Replacements in an antibody Fv modelled against ribosomal protein uS8

The target is small ribosomal subunit protein uS8 from Ruegeria pomeroyi: MNDPIGDMLTRIRNAQLRGKSTVSTPGSKLRAWVLDVLADEGYIRGYEKSTDVNGHPTLNIELKYYEGEPVIRELKRVSKPGRRVYMGVKDIPSVRQGLGVSIVSTPKGVMSDANARSNNVGGEVLCTVF

The starting Fv, with heavy chain (HC) and light chain (LC) each numbered sequentially, is: VH: QVQLQQSGAELVRPGTSVKISCKASGYDFKYESMGWVKQRPGHGLEWIGDIDPREGIINYNEKFKGKATLTADTSSSTAYMQLSSLTSEDSAVYFCATDIVGSDYWGQGTTLTVSS VL: DIQMTQSSSSFSVSLGDRTTITCKASEDVLKRVAWFQQKPGNAPRLLISGGFKLQTGVPSRFSGSGSGKDYTLSITSLQTEDVATYYCQQIFSRSYTFGGGTKLEIK

Predicted starting complex, target first:
Amino acid sequence: MNDPIGDMLTRIRNAQLRGKSTVSTPGSKLRAWVLDVLADEGYIRGYEKSTDVNGHPTLNIELKYYEGEPVIRELKRVSKPGRRVYMGVKDIPSVRQGLGVSIVSTPKGVMSDANARSNNVGGEVLCTVF
Amino acid sequence: QVQLQQSGAELVRPGTSVKISCKASGYDFKYESMGWVKQRPGHGLEWIGDIDPREGIINYNEKFKGKATLTADTSSSTAYMQLSSLTSEDSAVYFCATDIVGSDYWGQGTTLTVSS
Amino acid sequence: DIQMTQSSSSFSVSLGDRTTITCKASEDVLKRVAWFQQKPGNAPRLLISGGFKLQTGVPSRFSGSGSGKDYTLSITSLQTEDVATYYCQQIFSRSYTFGGGTKLEIK
């Protein structure tokens, strides 16, 4: 797999198009940390760790809807394995004038753009969500 | 255009195994899950499971664990379902199906007849 | 597993009539219900996805509604091509349970 975060985001988008309440992705620490931010910001209901039939770690994502529509309106991959995107704290983009979130991998952990600014740290901009 | 072409009808004896194929074309096979559905006359539709061809993640209906084994070959864009320890209860039409951008696509169905 | 019950196995209906097909879940599925049409000899066809979204190419005379455990597929002005078996499916939990089906027949 060349882009584990991009793959997870694609699975989330596809499941939401079908109106499913859950979607599975391969388990990893980075995926779980991104999901923690999505949950904390209210974009998903949460996720559960499990294993598949072959014993491989899996994350079961609980998707969130408001009045029948997905809470996640837009989900974009920014930094990719072939083209990483790093930004200082002042350069981290504001999504939809603050109505959305950038998810940033920093030395202090994976966090929202707001938390990155509060901690005065920059990092790799993984994705944006609105 | 998306097409799912399933292997032909099977007539088999109880206690044996069968492997049904579903060859995909018209989309990028590895990025979409492939589901399998059983239909017996008078019993409606039953979801068997699905497989993610890219990662190999498989979700089974608990009823079909131990009965069905799902695999996928990304090089040939083909999904497979093996049914084991066949009984007359396994006689049915089996469909593969996938969802792509708000539309569903189904194979033509594979009729399995298990007879003594 | 969440059970999906379609209480009527068949209806006899007249062309041009409004009809409804009901589906009851064994627990609240939060509107995560899909509806399928199947004609003899064919694969099922998705009509309505979760949250009552009408699928591309499906006539607007089809609609879904409901909440909690109780869900309905409505067909206004029944046409000849609408004679089929209709299935509900919960897509709330990963068992993805189908209802038993409801066959529409012409009087």
């Amino acid at each position: 797999m060349n882009d584990p975060i991009g793959d997870m985001l694609t699975r989330i988008r596809n499941a939401q198009l079908r109106g499913k309440s859950t979607v599975s992705t391969p388990g990893s620490k980075l995926r779980a940390w991104v999901l923690d931010v999505l949950a904390d910001e209210g974009y998903i209901r949460g996720y559960e760790k499990s294993t598949d039939v072959n014993g491989h770690p899996t994350l079961n994502i609980e998707l969130k809807y408001y009045e029948g529509e997905p809470v996640i309106r837009e989900l974009k991959r920014v930094s990719k394995p072939g083209r990483r995107v790093y930004m200082g704290v002042k350069d981290i983009p504001s999504v939809r004038q603050g109505l959305g979130v950038s998810i940033v991998s920093t030395p202090k952990g994976v966090m929202s753009d707001a938390n990155a600014r509060s901690n005065n740290v920059g990092g790799e901009v993984l994705c944006t969500v609105f | 255009q998306v097409q799912l072409q399933q292997s032909g009808a099977e007539l088999v004896r109880p206690g044996t195994s069968v492997k049904i194929s579903c060859k995909a074309s018209g989309y990028d096979f590895k990025y979409e899950s492939m589901g399998w559905v059983k239909q017996r006359p008078g019993h409606g539709l039953e979801w068997i499971g699905d497989i993610d061809p890219r990662e190999g993640i498989i979700n089974y209906n608990e009823k079909f664990k131990g009965k069905a084994t799902l695999t996928a070959d990304t090089s040939s864009s083909t999904a497979y379902m093996q049914l084991s320890s066949l009984t007359s209860e396994d006689s049915a039409v089996y469909f593969c199906a996938t969802d792509i951008v708000g539309s569903d696509y189904w194979g033509q169905g594979t009729t399995l007849t298990v007879s003594s | 597993d969440i059970q999906m019950t379609q209480s009527s196995s068949s209806f006899s209906v007249s062309l041009g009539d409004r009809t409804t097909i009901t589906c009851k879940a064994s627990e609240d599925v939060l509107k995560r219900v899909a509806w399928f049409q199947q004609k003899p000899g064919n694969a099922p066809r998705l009509l309505i996805s979760g949250g009552f979204k009408l699928q591309t190419g499906v006539p607007s005379r089809f609609s879904g509604s409901g909440s909690g455990k109780d869900y309905t597929l409505s067909i206004t002005s029944l046409q000849t091509e609408d004679v089929a078996t209709y299935y509900c499916q919960q897509i709330f939990s990963r068992s993805y349970t189908f209802g038993g089906g409801t066959k529409l027949e012409i009087k």

All structures and binding effects here are model predictions, and experiments might show otherwise.

The first round applies HC p.Phe29Leu in CDR-H1 and HC p.Asp104Glu in CDR-H3 to the starting design, which serves as the template. Neither original residue touches the target consistently. The predicted effect is strongly negative. The variant cannot be placed reliably on the target, so contacts offer no explanation, although the smaller leucine may support its loop less well.

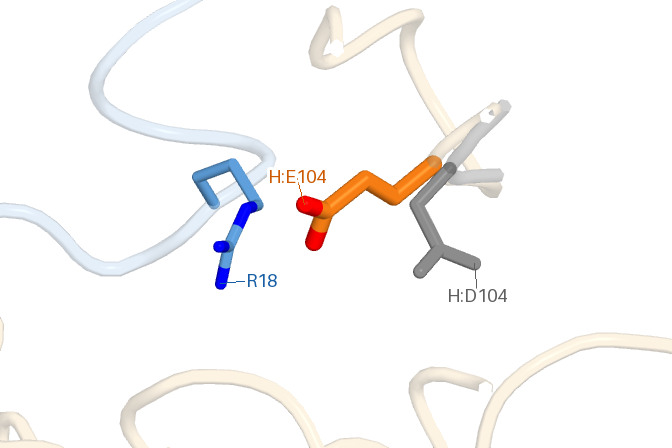
HC p.Asp104Glu near target Arg18, overlaid on the template's pose, with the old side chain gray, the new one orange and target residues blue. Throughout, dashed lines are the polar contacts of just the one model drawn; the text follows the consensus of the predictions, so the two can differ.

Round two combines HC p.Arg54Ser, LC p.Ser49Ala and LC p.Ile91Val. HC Arg54 in CDR-H2 forms a salt bridge with target Asp7, and framework LC Ser49 rests against target Arg18. LC Ile91 in CDR-L3 touches target Gly19 and Lys20 and makes a backbone hydrogen bond with Ser21. A large negative effect is predicted, and the binding position becomes uncertain. Losing the charge opposite Asp7 is one plausible cause.

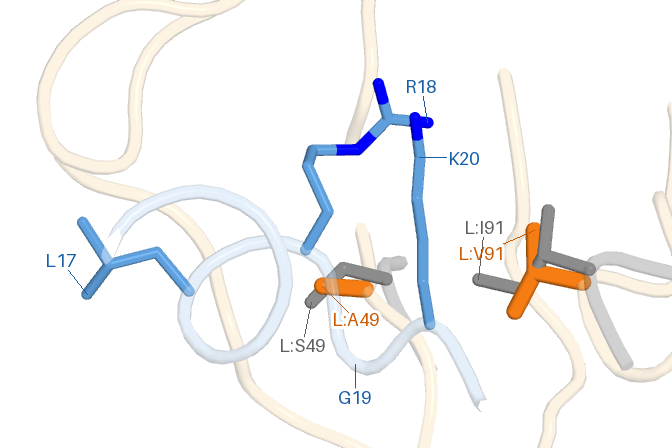
LC p.Ile91Val and LC p.Ser49Ala beside target Leu17, Arg18, Gly19 and Lys20.

Round three introduces LC p.Ser49Asp and LC p.Arg94Glu, changing the serine beside target Arg18 and a CDR-L3 arginine that hydrogen-bonds to target Ser24 and Asn60. The predicted effect is markedly negative, with no dependable complex. Glutamate cannot donate hydrogen bonds as arginine does, which may contribute.

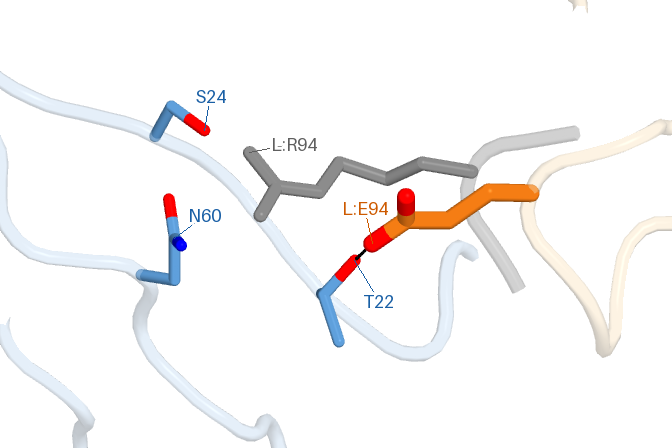
LC p.Arg94Glu with target Thr22, Ser24 and Asn60.

In round four, HC p.Glu55Asp accompanies LC p.Arg94Ser. HC Glu55 in CDR-H2 leans on target Pro26 near the like charge of Asp7, while LC Arg94 reaches the target strand residues Ser24 and Asn60. Here the predicted effect is negative, and the placement is unresolved. Aspartate keeps the potentially repulsive charge, and serine is probably too short to reach those strands.

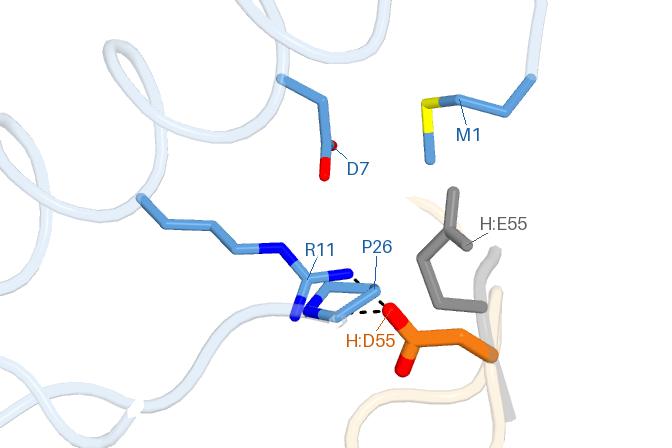
HC p.Glu55Asp among target Met1, Asp7, Arg11 and Pro26.

Round five tests HC p.Ile57Pro, LC p.Ile91Lys and LC p.Phe92Ile. HC Ile57 in CDR-H2 covers target Thr25 and Pro26, while LC Ile91 and LC Phe92 line the target loop from Gly19 to Ser21. The combination has a strongly negative predicted effect and yields no trustworthy arrangement. Proline may distort CDR-H2, and lysine would bring positive charge close to target Lys20.

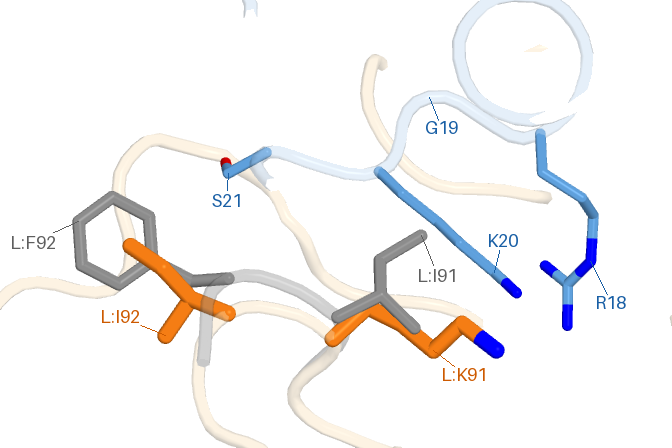
LC p.Ile91Lys and LC p.Phe92Ile, overlaid on the template's pose, near target Arg18 to Ser21.

Round six pairs HC p.Asp99Trp with LC p.Ser49Tyr. Both original residues touch target Arg18, HC Asp99 through a salt bridge from CDR-H3. The effect is predicted to be heavily negative, leaving the docking in doubt. Two large rings probably crowd the arginine while depriving it of its countercharge.

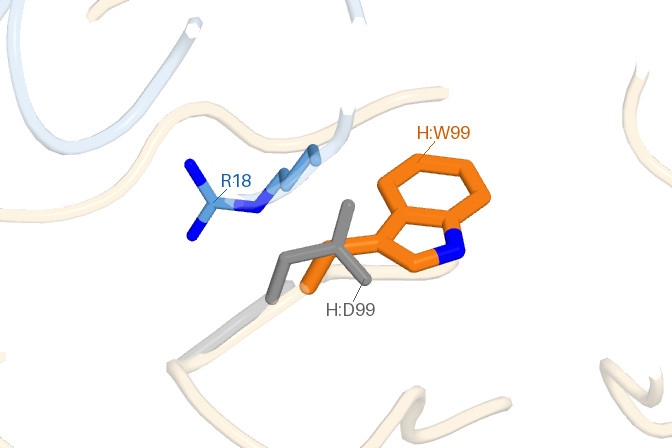
HC p.Asp99Trp beside target Arg18.

Round seven brings HC p.Ile58Trp, LC p.Arg32Leu and LC p.Gly50Trp. HC Ile58 touches target Val53. LC Arg32 in CDR-L1 hydrogen-bonds to the backbone of target Gly19 and lies against Ser21 and Tyr65, and LC Gly50 in CDR-L2 bonds backbone to backbone with target Arg18. The predicted effect is negative by a wide margin, and no reliable complex emerges. Leucine cannot supply the arginine's hydrogen bond, and tryptophan may not fit where glycine approaches so closely.

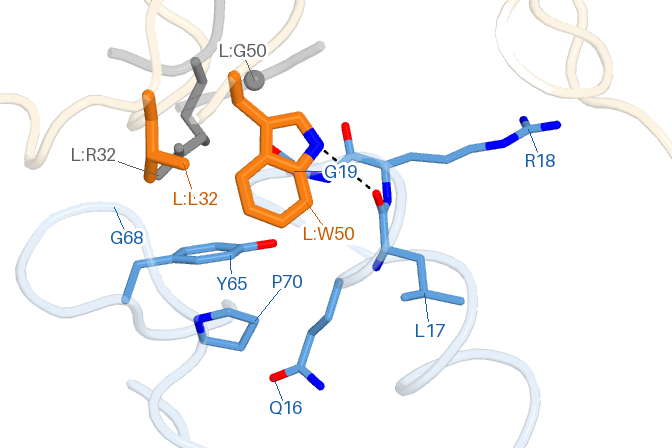
LC p.Gly50Trp and LC p.Arg32Leu near target Arg18, Gly19, Tyr65 and Gly68.

In round eight, HC p.Ile57Arg alters the contact with target Thr25 and Pro26, and LC p.Lys53Tyr replaces a CDR-L2 residue that only grazes target Gly68 and Glu69. Prediction gives a large negative effect, with the Fv's position unsettled. A long, charged side chain may suit the proline surface poorly, though either replacement could be responsible.

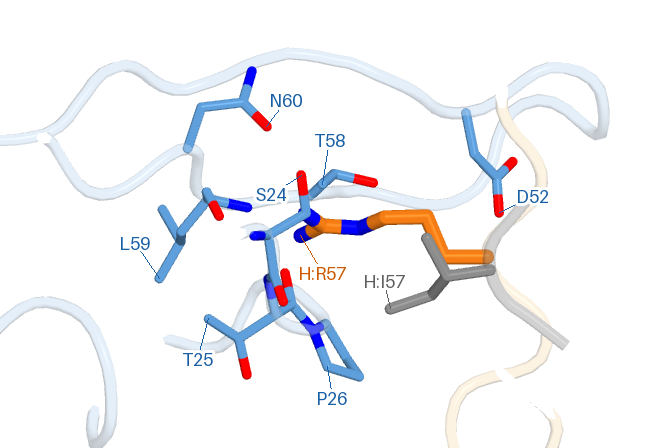
HC p.Ile57Arg, overlaid on the template's pose, near target Ser24, Thr25, Pro26 and Asp52.

Round nine combines HC p.Glu32Tyr, HC p.Glu55Tyr and HC p.Asp104Glu. HC Glu32 in CDR-H1 just brushes target Asn14, HC Glu55 sits by target Asp7 and Pro26, and HC Asp104 has no steady partner. The predicted effect is positive, and this variant becomes the template. HC Tyr32 now lies against target Asn14, while HC Tyr55 hydrogen-bonds to target Asp7 and also contacts Arg11 and Pro26. HC Glu104 forms a salt bridge with target Arg18, and HC Asp99 gains one with target Lys20, though LC Arg32 loses its packing with target Gly19. Relieved repulsion and a longer acid plausibly both help, but their shares are unknown. Since HC Glu104 is accommodated here, HC Leu29 is the likelier liability in round one.

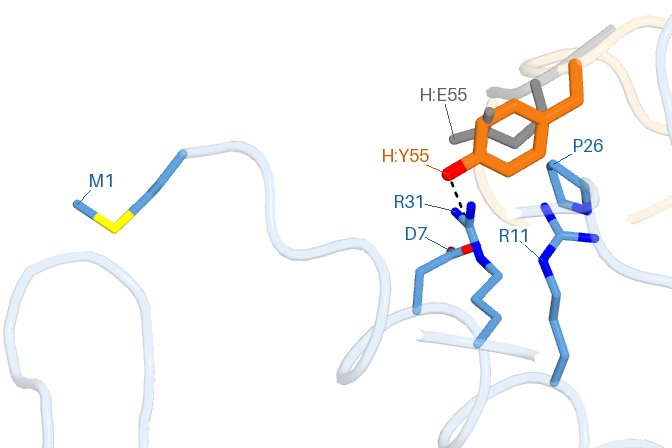
HC p.Glu55Tyr with target Asp7, Arg11, Pro26 and Arg31.

Round ten makes LC p.Gly51Ala, at a CDR-L2 residue that skims target Gly68, and LC p.Ile91Val, at the contact with target Gly19 to Ser21. A strongly positive effect is predicted, and both replacements join the template. LC Ala51 has no persistent contact, while LC Val91 keeps target Lys20 and the Ser21 backbone bond but leaves Gly19. LC Arg32 regains target Gly19 and LC Phe52 settles against target Gly68 and Glu69, as LC Ser49 and LC Gly50 lose their contacts with target Arg18. The light chain may be seating itself better, though neither replacement can be credited alone. Valine's presence here suggests that the other replacements account for round two.

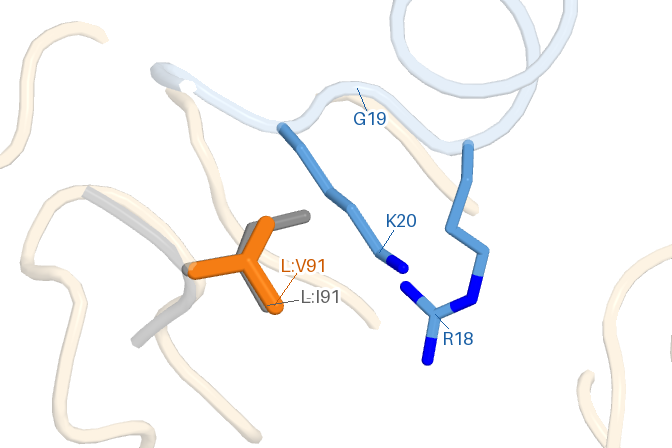
LC p.Ile91Val beside target Arg18, Gly19 and Lys20.

Round eleven tests HC p.Ile100Val, LC p.Phe92Val and LC p.Arg94Ile. In the current template, HC Ile100 in CDR-H3 grazes target Asn14, LC Phe92 makes a backbone hydrogen bond to target Ser21, and LC Arg94 rests on target Thr22. The predicted effect is sharply negative. HC Val100 and LC Ile94 have no steady contacts, and LC Val92 scarcely reaches Ser21. The heavy chain gains contacts with target Asn2 and Thr10 but loses others, including the HC Lys30 bond to target Arg11. Smaller side chains may leave CDR-L3 poorly anchored.

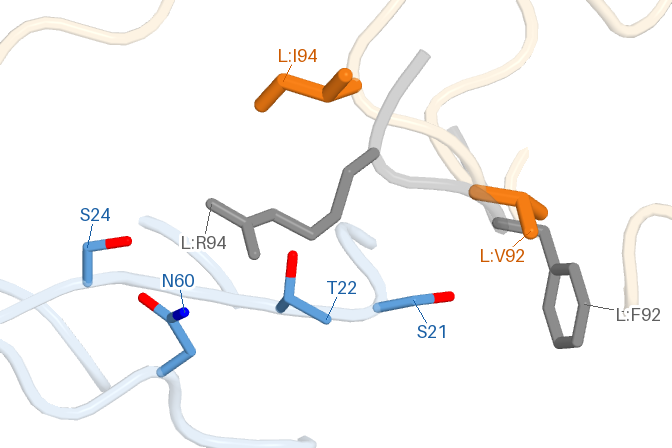
LC p.Arg94Ile and LC p.Phe92Val with target Ser21, Thr22, Ser24 and Asn60.

Round twelve comprises HC p.Tyr55Glu, LC p.Arg94Phe and LC p.Tyr96Asp. HC Tyr55 now hydrogen-bonds to both target Asp7 and Arg31, LC Arg94 touches target Thr22, and LC Tyr96 in CDR-L3 lies against target Lys20. Together they have a large negative predicted effect, and the binding mode becomes uncertain. Returning an acid to the vicinity of Asp7 and removing two contacting rings may outweigh any attraction of aspartate to Lys20.

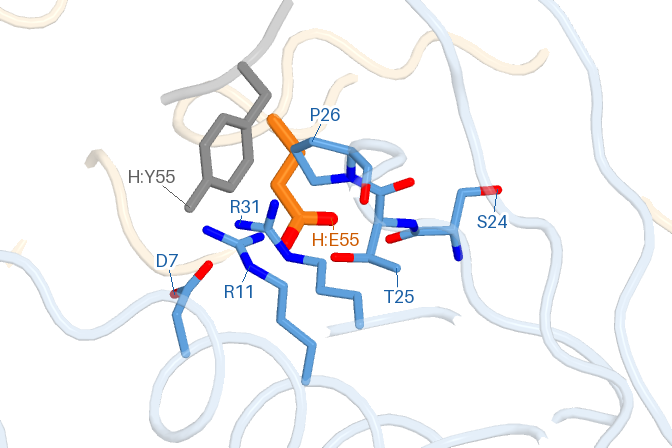
HC p.Tyr55Glu, overlaid on the template's pose, near target Asp7, Arg11, Pro26 and Arg31.

Round thirteen applies HC p.Tyr32Glu and HC p.Glu104Asp, restoring the starting residues at the contact with target Asn14 and the salt bridge with target Arg18. The predicted effect is strongly negative, without a credible placement. Because HC Tyr55 remains, at least one of the other two round-nine replacements appears to matter in its own right.

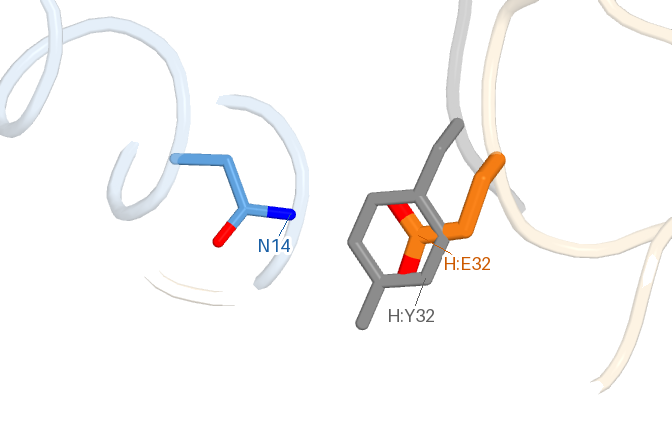
HC p.Tyr32Glu beside target Asn14.

Round fourteen introduces HC p.Ile57Leu, HC p.Asp99Glu and HC p.Glu104Leu. HC Ile57 spans target Ser24 to Pro26. HC Asp99 forms salt bridges with target Arg18 and Lys20 and a backbone hydrogen bond to Asn14, and HC Glu104 also pairs with target Arg18. The prediction is for a large negative effect. HC Leu57 trades target Ser24 for target Asp52, HC Glu99 keeps both salt bridges but loses the Asn14 bond, and HC Leu104 hardly meets Arg18. Although LC Ser49 and HC Ile58 gain contacts, HC Tyr32 leaves target Asn14 and hydrogen bonds to target Asp7 and Arg11 disappear. The missing charge and a looser fit along this helix probably both contribute.

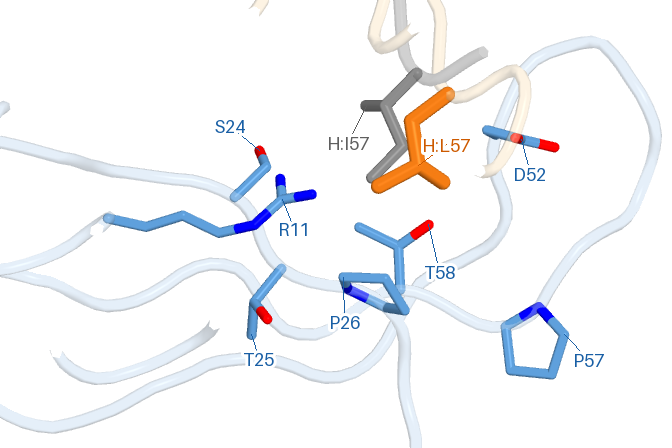
HC p.Ile57Leu near target Ser24, Thr25, Pro26 and Asp52.

The best design, predicted to be far better than the start, is the round-ten template, carrying HC Tyr32, HC Tyr55, HC Glu104, LC Ala51 and LC Val91: VH: QVQLQQSGAELVRPGTSVKISCKASGYDFKYYSMGWVKQRPGHGLEWIGDIDPRYGIINYNEKFKGKATLTADTSSSTAYMQLSSLTSEDSAVYFCATDIVGSEYWGQGTTLTVSS VL: DIQMTQSSSSFSVSLGDRTTITCKASEDVLKRVAWFQQKPGNAPRLLISGAFKLQTGVPSRFSGSGSGKDYTLSITSLQTEDVATYYCQQVFSRSYTFGGGTKLEIK

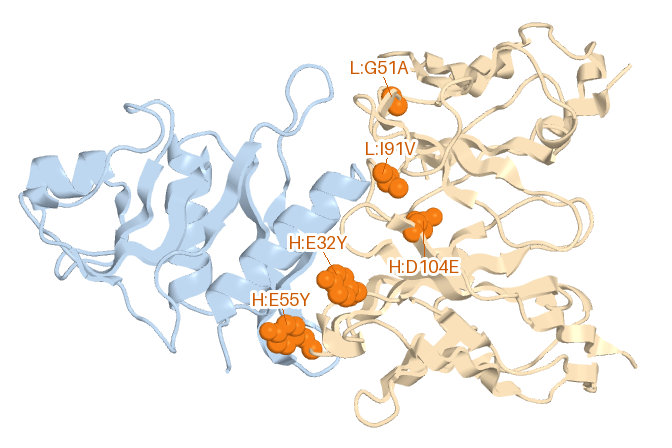
The final complex, with the target pale blue, the binder pale orange and side chains that differ from the start as orange spheres.

The predictions favor complementary charges along the target's helix: HC Arg54 for Asp7, HC Asp52 for Arg11, and HC Asp99 with HC Glu104 for Arg18 and nearby Lys20. They favor tyrosines at HC 32 and HC 55, against target Asn14 and Asp7, and isoleucine at HC 57 over target Ser24 to Pro26. The target's Gly19 to Ser21 loop appears to suit a hydrogen-bond donor at LC 32, compact LC Val91, and aromatic LC Phe92 and LC Tyr96. Beside them, LC Ala51 and LC Phe52 are favored near target Gly68, and LC Arg94 at target Thr22. With the caution that every replacement was tested alongside others, the predictions argue against an acid at HC 55, bulky rings around target Arg18, removal of that arginine's acidic partners, and replacement of HC Ile57 or LC Arg94.